The target is a bacterial TIGR04338 family metallohydrolase.

Target sequence: MIGADVPRDSQRARVYAAEAFVRTLFDRVTAHGSPTVEFFGTQLTLPPEGRFGSVASVQRYVDDVLALPAVGQNWPTVSPVRVRARRAATAAHYENHGGTGTIAVPDRHTAGWAMRELVVLHEVAHHLCQVPPPHGPEFVATVCTLTELVMGPEVGHVFRVVYAQEGVR

Starting binder: MSALILTGGMSREEFRRVAREYMREFLTAEDVKEVLSFRGKIASYDAPPDYEERYREFAEALLEKYREIERE

Modelled complex:
Amino acid sequence: MIGADVPRDSQRARVYAAEAFVRTLFDRVTAHGSPTVEFFGTQLTLPPEGRFGSVASVQRYVDDVLALPAVGQNWPTVSPVRVRARRAATAAHYENHGGTGTIAVPDRHTAGWAMRELVVLHEVAHHLCQVPPPHGPEFVATVCTLTELVMGPEVGHVFRVVYAQEGVR
Amino acid sequence: MSALILTGGMSREEFRRVAREYMREFLTAEDVKEVLSFRGKIASYDAPPDYEERYREFAEALLEKYREIERE
């Protein structure tokens, strides 16, 4: 329980599994060309997921997310975060070096708008939630609130339920 | 409540009820307009060609859902 011994990040795999499932729901929205998808016996209304073809467009998106009034109200001390290319990698991630946050996105996803909004929001949630471990309950709550504010109330609720189904607390 | 809480801790009826509560309590109609305004802006970030049409369909469906909730 000492700060020098960062709590074990025991639910990392379950968090990613839950988020992969959420992405399949948004894939159905894209495939069907309809905002309506059935989930857990309920017809949900989901937004089309944003897709980004460049580091610059991800940076614009992130800046605008952090500038939303509701985001500022929920995280009053939020600071800007830089988006940079991540060479030789297939996944995005968040870095914090000396209190300065950076979101690194793969630069090989420029064709076909390959960088997904849900992936970017996962990294934004790391910027907003600095409580260790990286995928602990505070991070999970941050994702749910952030997606609710950015993508709508049903999206936040979907995350809550899917996280719970995967054993994420 | 006939659905069993086996893996997620929430029945189907509870899921629907909680979702409606969030739509009533957390996001007012004015908050929803802010969400929709932002969703529409995403088209300007080099989004796929069909994004704006899908966004308009979403916005119409979401606003109608809020009107239904407000009428009850």

All structures and effects on binding here are computed, not measured, and reflect how a structure prediction model judges the interface.

The first candidate changes binder Thr7 to Met, Ser11 to Met and Phe15 to Trp. The two loop residues only graze the target, while Phe15, in helix 1, lies against target Phe39, Phe40, Thr42, Leu44, His157 and Val161. Predicted binding is about the same, and the starting design remains the current lead. Trp15 keeps only target Val161, Met7 rests on target Gln165, and Met11 finds no steady partner. The contacts do not explain why so much lost packing costs so little.

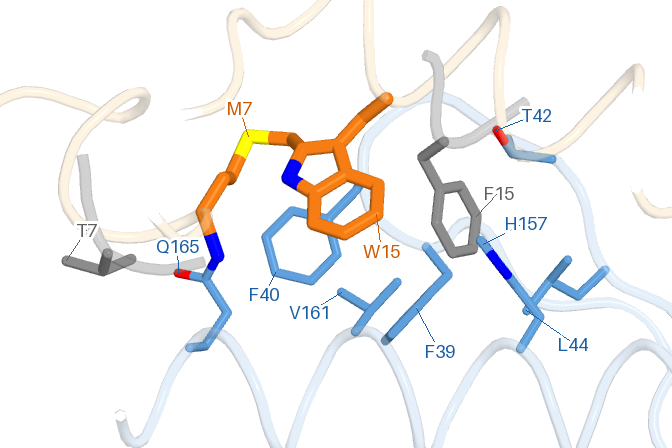
Phe15 to Trp and Thr7 to Met, with old side chains gray, new ones orange and target residues, including Phe40, Val161 and Gln165, blue. The close-ups each come from a single predicted structure, whose polar contacts are dashed; the text goes by what most predictions agree on, which may be fewer bonds.

The next changes are Asp46 to Glu, Ala47 to Pro and Lys65 to Arg. In the binder's loop between helices 2 and 3, Asp46 hydrogen-bonds to target Ser57 and the Gly53 backbone, and Ala47 brushes target Arg51. Lys65, in helix 3, bonds to target Gln43, Thr45 and Glu154. This candidate is predicted to bind far worse. Glu46 bonds to target Ser54 and Ser57 but loses Gly53, and Arg65 has no steady contact. The longer acid may fit poorly, though a proline-stiffened loop could also contribute.

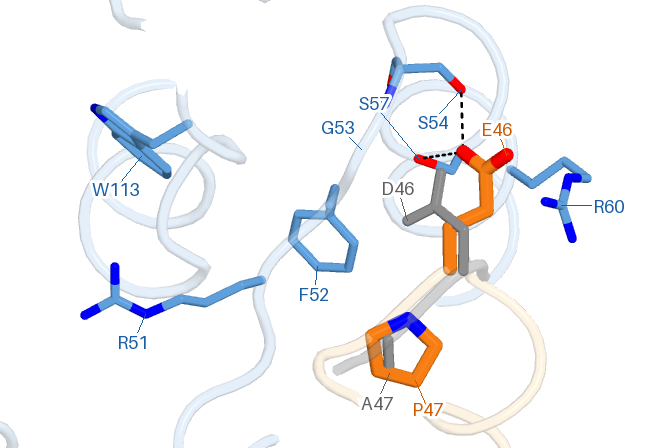
Asp46 to Glu and Ala47 to Pro beside target Arg51, Gly53, Ser54 and Ser57.

Val18 to Leu, Tyr45 to Trp and Arg54 to Phe come together. Binder Val18 touches target His157, and Arg54 touches target Gly33 and Pro48. Tyr45 sits among target Phe52, Arg60 and Tyr61 and hydrogen-bonds to Asp64. Predicted binding is weaker. Trp45 loses that bond and the Arg60 contact, and Leu18 withdraws from target His157. Phe54 covers more of the target, but apparently not enough to compensate.

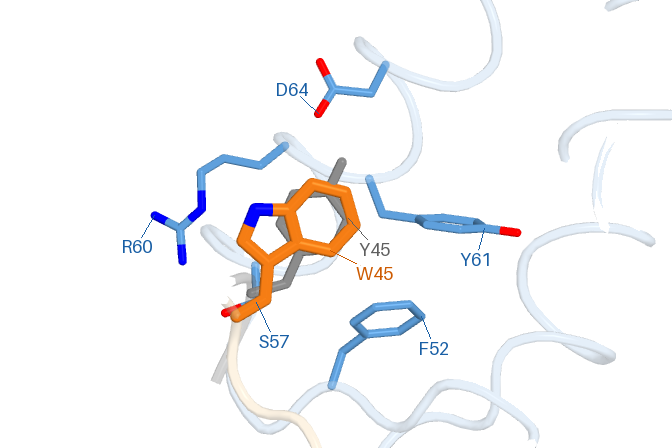
Tyr45 to Trp among target Phe52, Arg60, Tyr61 and Asp64.

Another candidate pairs Phe26 to His with Ala47 to Val. Phe26, in binder helix 1, lies against target Glu148, while Ala47 has only its slight contact with target Arg51. Predicted binding is stronger, and both changes enter the current lead. His26 hydrogen-bonds to target Glu148 and reaches Pro153. Val47 meets target Phe52, and neighbouring binder Asp46 now uses its backbone to bond to target Gly53 and Ser57. A polar ring probably suits the carboxylate better than phenyl does, and valine may settle the loop, but their shares cannot be separated.

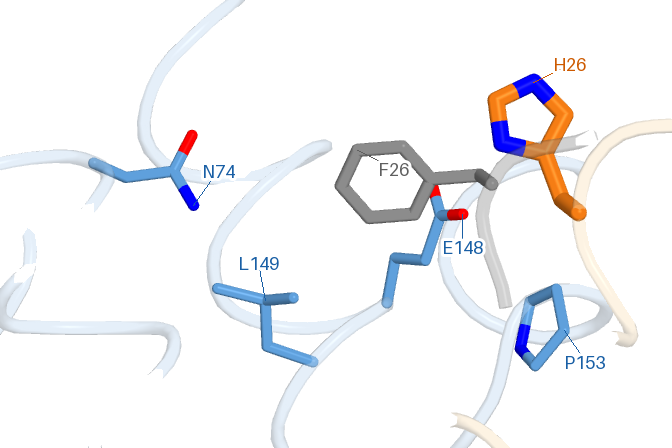
Phe26 to His near target Glu148 and Pro153.

In binder helix 2, the changes are Glu34 to Phe and Arg39 to Ile. Glu34 has no steady partner. Arg39 forms a salt bridge with target Glu117, bonds to the target backbone at Pro48 and Val150, and lies against Pro47 and Met151. The result is much weaker predicted binding. The binder shifts, Ile39 holds none of these contacts, and Phe34 only skims target Pro48. Losing the arginine's polar network is the likely cause.

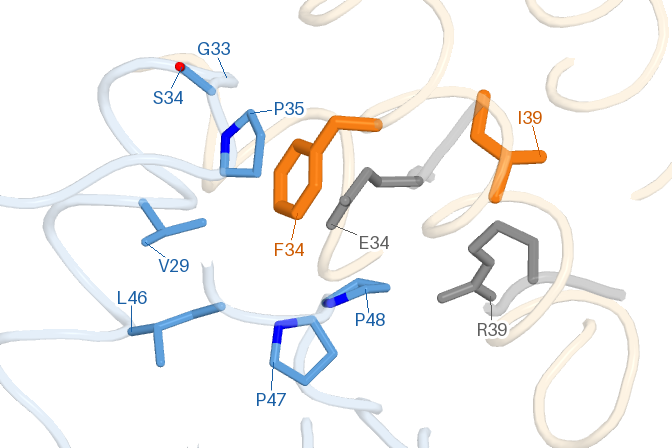
Arg39 to Ile and Glu34 to Phe near target Pro35, Pro47 and Pro48, with the old binder laid onto the new pose.

Asp31 to Ser and Glu34 to Arg replace two helix 2 acids, neither in steady contact with the target. The candidate is predicted to bind better and becomes the current lead. Ser31 lightly touches target Pro153, and Arg34 approaches target Ala70, Glu148 and Leu149. Such faint contacts explain little, although removing negative charge near target Glu148 may help.

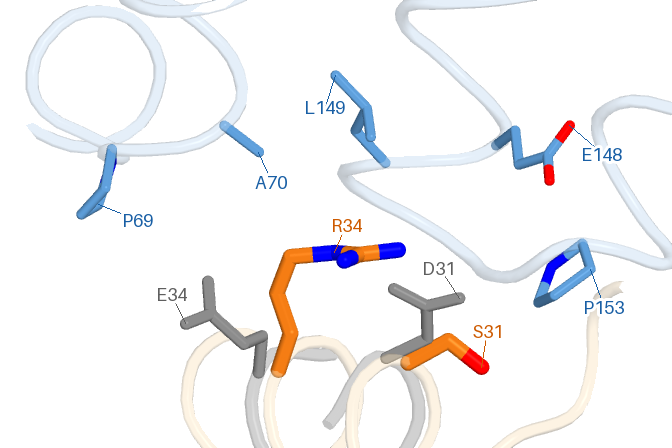
Glu34 to Arg and Asp31 to Ser near target Ala70, Glu148, Leu149 and Pro153.

Next come Leu6 to Asp, Gly8 to Arg and Lys65 to Arg. In the binder's N-terminal loop, Leu6 contacts target Phe40 and Gln165, and Gly8 just reaches Gln165. Lys65 still bonds to target Gln43, Thr45 and Glu154. Predicted binding is stronger, so all three changes carry forward. Arg8 lies against target Gln165, Asp6 makes little contact, and Arg65 keeps only the Glu154 salt bridge. Binder Ala3 and Leu4 gain contacts with target Ala141, Arg160 and Val140, suggesting that the benefit comes from a better-seated N-terminus.

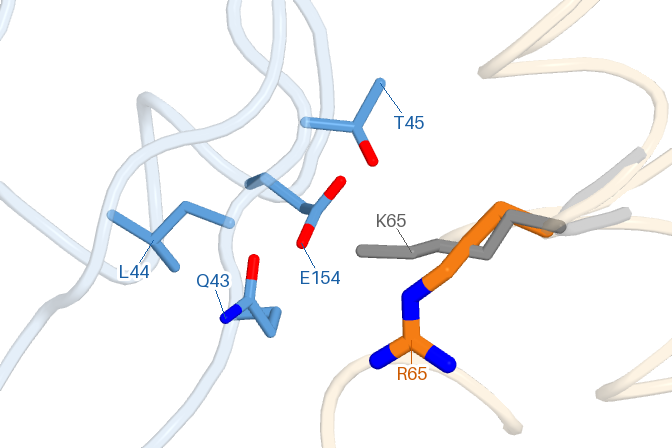
Lys65 to Arg beside target Gln43, Thr45 and Glu154.

The following candidate combines Ala3 to Asp, His26 to Lys and Arg39 to Val. Binder Ala3 contacts target Ala141 and Arg160, His26 bonds to target Glu148, and Arg39 holds its network around target Glu117. It is predicted to bind worse. Lys26 makes a salt bridge with target Glu148, but Asp3 nearly loses contact, and Val39 touches only target Pro47 and Pro48. A short hydrocarbon cannot replace the arginine's polar bonds, which plausibly accounts for part of the decline.

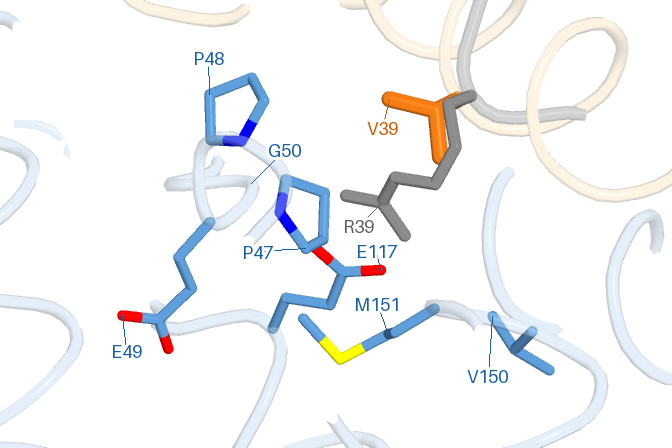
Arg39 to Val near target Pro47, Pro48, Glu117 and Val150.

Arg12 to Glu, Pro48 to Asp and Arg65 to Lys span the binder. Arg12 grazes target Phe40 and Gly41, binder Pro48 rests on target Arg51 and Trp113, and Arg65 pairs with target Glu154. Predicted binding hardly moves, and the current lead stays. Glu12 settles against target Phe40 and Gly41, and Lys65 regains its bonds to target Gln43 and Thr45, while Asp48 loses most of the proline's packing. Gains and losses may cancel.

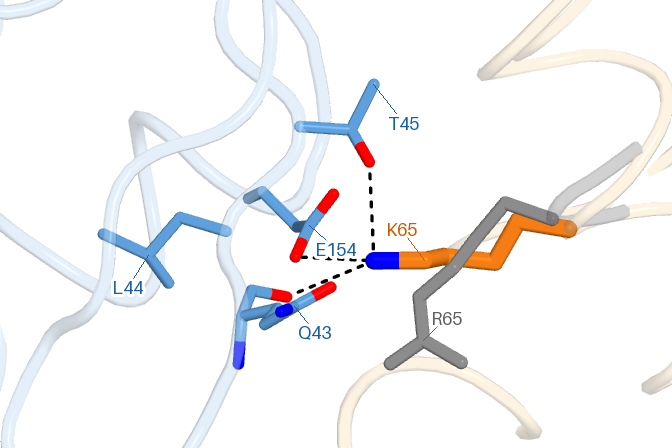
Arg65 to Lys beside target Gln43, Thr45 and Glu154.

Leu4 to Tyr comes with Arg12 to Asp and Ser44 to Pro. Binder Leu4 nests among target Val140, Arg160, Tyr163, Ala164, Val168 and Arg169. Arg12 makes only glancing contact, and the Ser44 backbone bonds to target Arg60. Here predicted binding is weaker. Tyr4 retains only target Ala164 and Arg169, the other two new residues lack steady partners, and binder Ile5 loses its backbone bond to target Arg160. Tyrosine may be too bulky for the leucine's site, and proline may distort the end of helix 2.

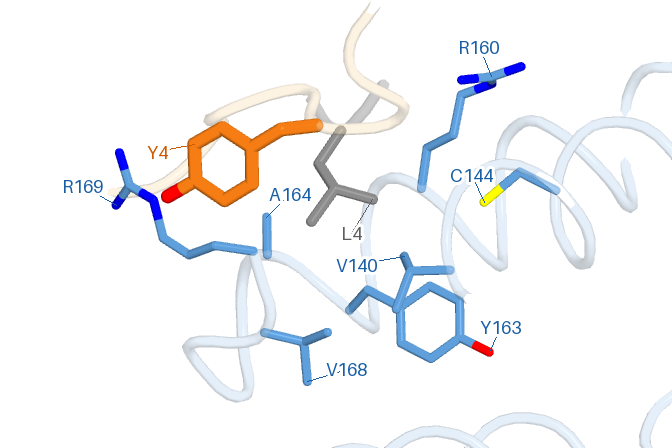
Leu4 to Tyr among target Val140, Tyr163, Ala164 and Arg169.

A further candidate carries Tyr22 to Phe, Arg24 to Lys and Arg65 to Lys. In binder helix 1, Tyr22 hydrogen-bonds to target Glu148 and Arg160, while Arg24 has no steady partner. Arg65 pairs with target Glu154. Predicted binding is essentially unchanged, and nothing carries forward. Phe22 lacks both hydrogen bonds but lies against target Pro153, His157 and Arg160, and Lys65 again adds bonds to target Gln43 and Thr45. The hydroxyl seems dispensable, at least in this combination.

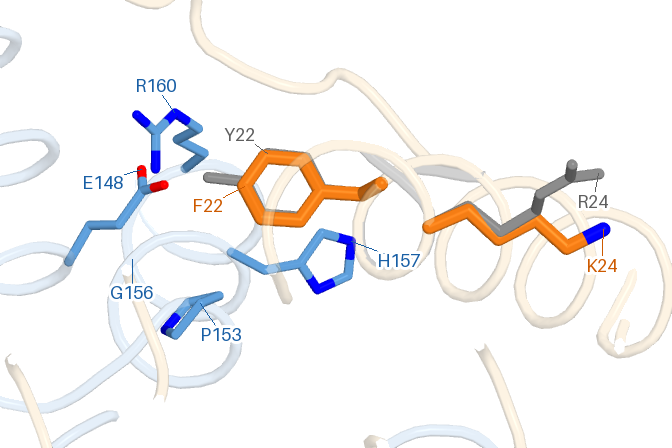
Tyr22 to Phe and Arg24 to Lys, with target Glu148, Pro153, His157 and Arg160.

The next pair is Lys41 to Arg and Phe58 to Trp. Binder Lys41 forms a salt bridge with target Asp64, and Phe58, in helix 3, covers target Pro35 and the stretch from Thr45 to Pro48. The candidate is predicted to bind about as well as the current lead, which stays. Arg41 keeps the salt bridge and Trp58 covers the same residues, so a positive charge and a broad aromatic face may be what these sites require.

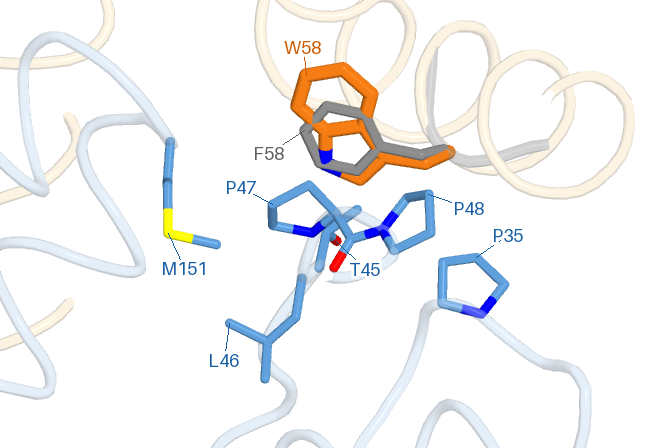
Phe58 to Trp against target Pro35, Thr45, Leu46, Pro47 and Pro48.

Arg39 to Tyr and Ser44 to Gln both fall in binder helix 2, where Arg39 bridges to target Glu117 and Ser44 bonds to target Arg60. Predicted binding stays level, leaving the current lead in place. Tyr39 lies against target Pro47 and Met151 and hydrogen-bonds to Glu117, while Gln44 only brushes target Arg60. Unlike isoleucine or valine, tyrosine can donate a bond to the carboxylate, which suggests that reach and hydrogen bonding matter more here than charge.

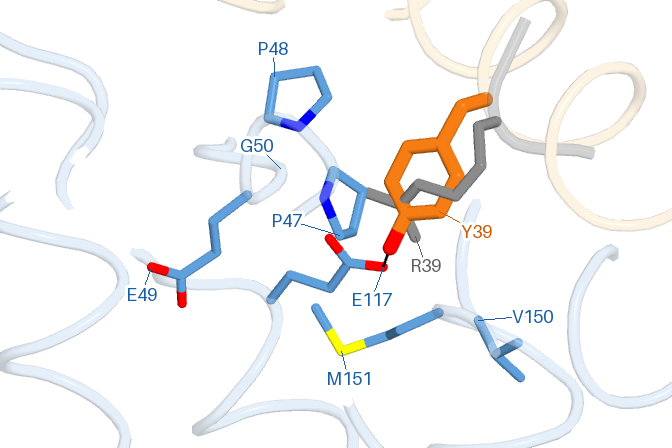
Arg39 to Tyr near target Pro47, Glu117 and Met151.

Another set is His26 to Arg, Ile42 to Pro and Asp46 to Met. Binder His26 bonds to target Glu148, Ile42 touches target Tyr61, and Asp46 bonds to target Gly53, Ser57 and Trp113. This combination is predicted to bind worse. Arg26 pairs with target Glu148 but sits near the like charge of target Arg160. Pro42 loses its contact, and Met46 makes none of the aspartate's bonds. Repulsion, a disturbed helix and a loosened loop could each contribute.

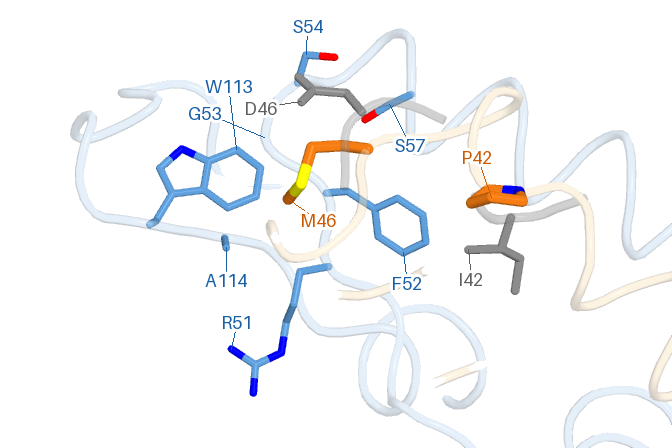
Asp46 to Met and Ile42 to Pro, with target Phe52, Gly53, Ser57 and Trp113.

Asp46 to Met is then combined with Pro48 to Gly in the same binder loop. Asp46 holds the bonds just described, and Pro48 rests on target Arg51 and Trp113. Predicted binding is far weaker. The binder adopts a different pose in which neither new residue steadily touches the target. Removing a polar anchor while exchanging rigid proline for flexible glycine probably costs the loop its binding shape.

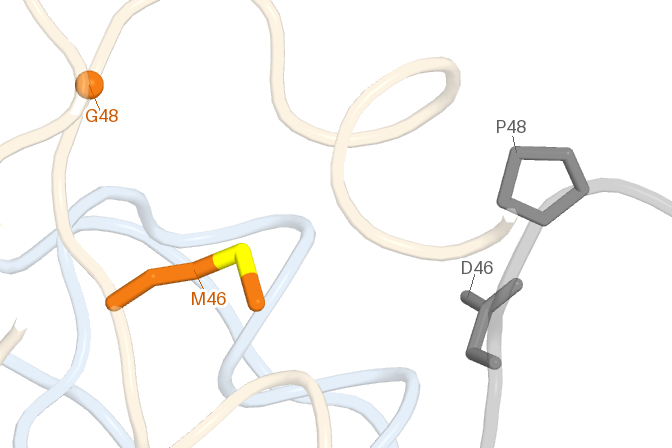
Asp46 to Met and Pro48 to Gly, with the old binder laid onto the new pose and no target residue close enough to draw.

Lys41 to Glu accompanies Phe58 to Ile and Ala61 to Leu. Binder Lys41 pairs with target Asp64, Phe58 covers its proline-rich patch, and Ala61 skims target Pro35 and Thr45. The candidate is predicted to bind worse. Glu41 has no steady partner, as expected of an acid placed near another acid. Leu61 reaches target Pro35, but Ile58 trades target Thr45, Leu46 and Pro47 for Val29 and Gly33. Both the reversed charge and the missing ring are plausible causes.

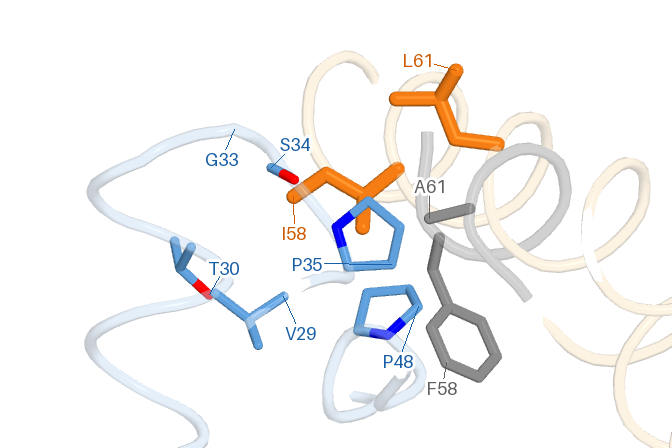
Phe58 to Ile and Ala61 to Leu near target Val29, Gly33, Pro35 and Pro48, with the old binder laid onto the new pose.

Ile5 to Tyr is paired with Phe38 to Met. Binder Ile5 lies along target Arg160 and Val161, with a backbone bond to the former. Phe38, in helix 2, contacts target Tyr61, Asp64, Val65, Leu68 and Val150. There is little difference in predicted binding, and the current lead is retained. Tyr5 exchanges the backbone bond for a hydrogen bond to target His157, while Met38 keeps target Tyr61, Asp64 and Leu68. Methionine may fill enough of this largely hydrophobic site, or the tyrosine may offset a loss.

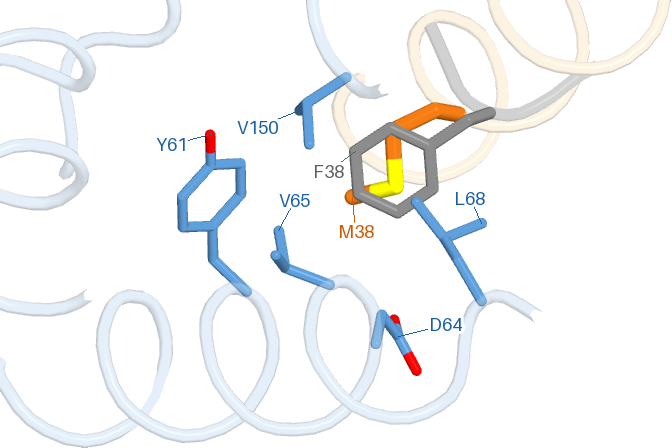
Phe38 to Met among target Tyr61, Asp64, Val65, Leu68 and Val150.

Arg39 to Pro and Lys41 to Ala alter the binder residues that pair with target Glu117 and Asp64. Predicted binding is much weaker. The binder cannot be placed reliably, so no new contacts can be assigned. Neither replacement can form a salt bridge, and proline may also disrupt helix 2.

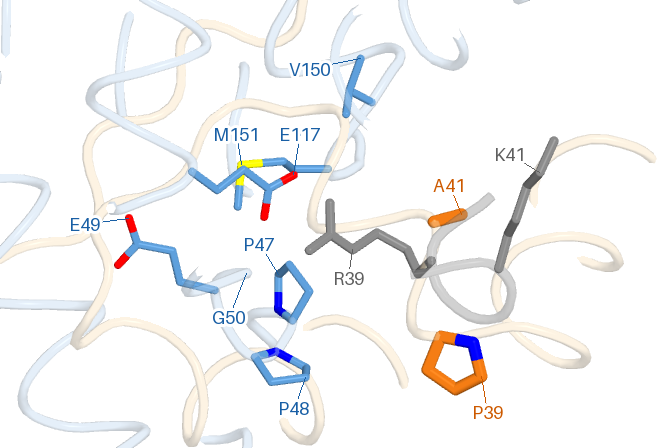
Arg39 to Pro and Lys41 to Ala, laid onto the earlier design's pose, with target Pro47, Glu117 and Met151.

The best design overall carries Leu6 to Asp, Gly8 to Arg, Phe26 to His, Asp31 to Ser, Glu34 to Arg, Ala47 to Val and Lys65 to Arg. It is predicted to bind far better than the starting binder, with a confidently modelled interface.

Its sequence: MSALIDTRGMSREEFRRVAREYMREHLTAESVKRVLSFRGKIASYDVPPDYEERYREFAEALLERYREIERE

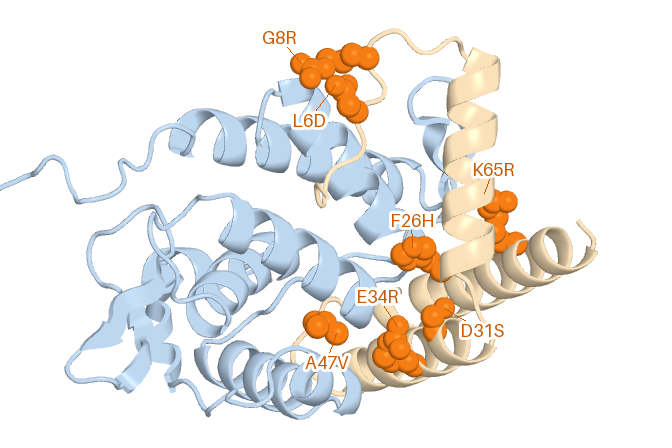
The whole final complex, with the target pale blue, the binder pale orange and side chains that differ from the start as orange spheres.

The predictions favor a binder anchored through helix 2 and the loop after it, although each preference is inferred from changes made in groups. Position 39 needs a long hydrogen-bond donor, Arg or Tyr, that reaches target Glu117. Position 41 suits a positive charge facing target Asp64, and position 38 a sizeable hydrophobic group. The loop does best with Tyr45, Asp46, Val47 and Pro48, which combine hydrogen bonds with packing around target Phe52, Gly53 and Trp113.

Around this core, the predictions favor binder Leu4 near target Val140, aromatic rings at positions 22 and 58, His26 beside target Glu148, and Ser31 and Arg34 in place of acids. Either Lys or Arg at position 65 can pair with target Glu154. They argue against short nonpolar residues at 39, an acid at 41, longer side chains at 46, glycine at 48, larger rings at 4 or 45, and proline within helix 2.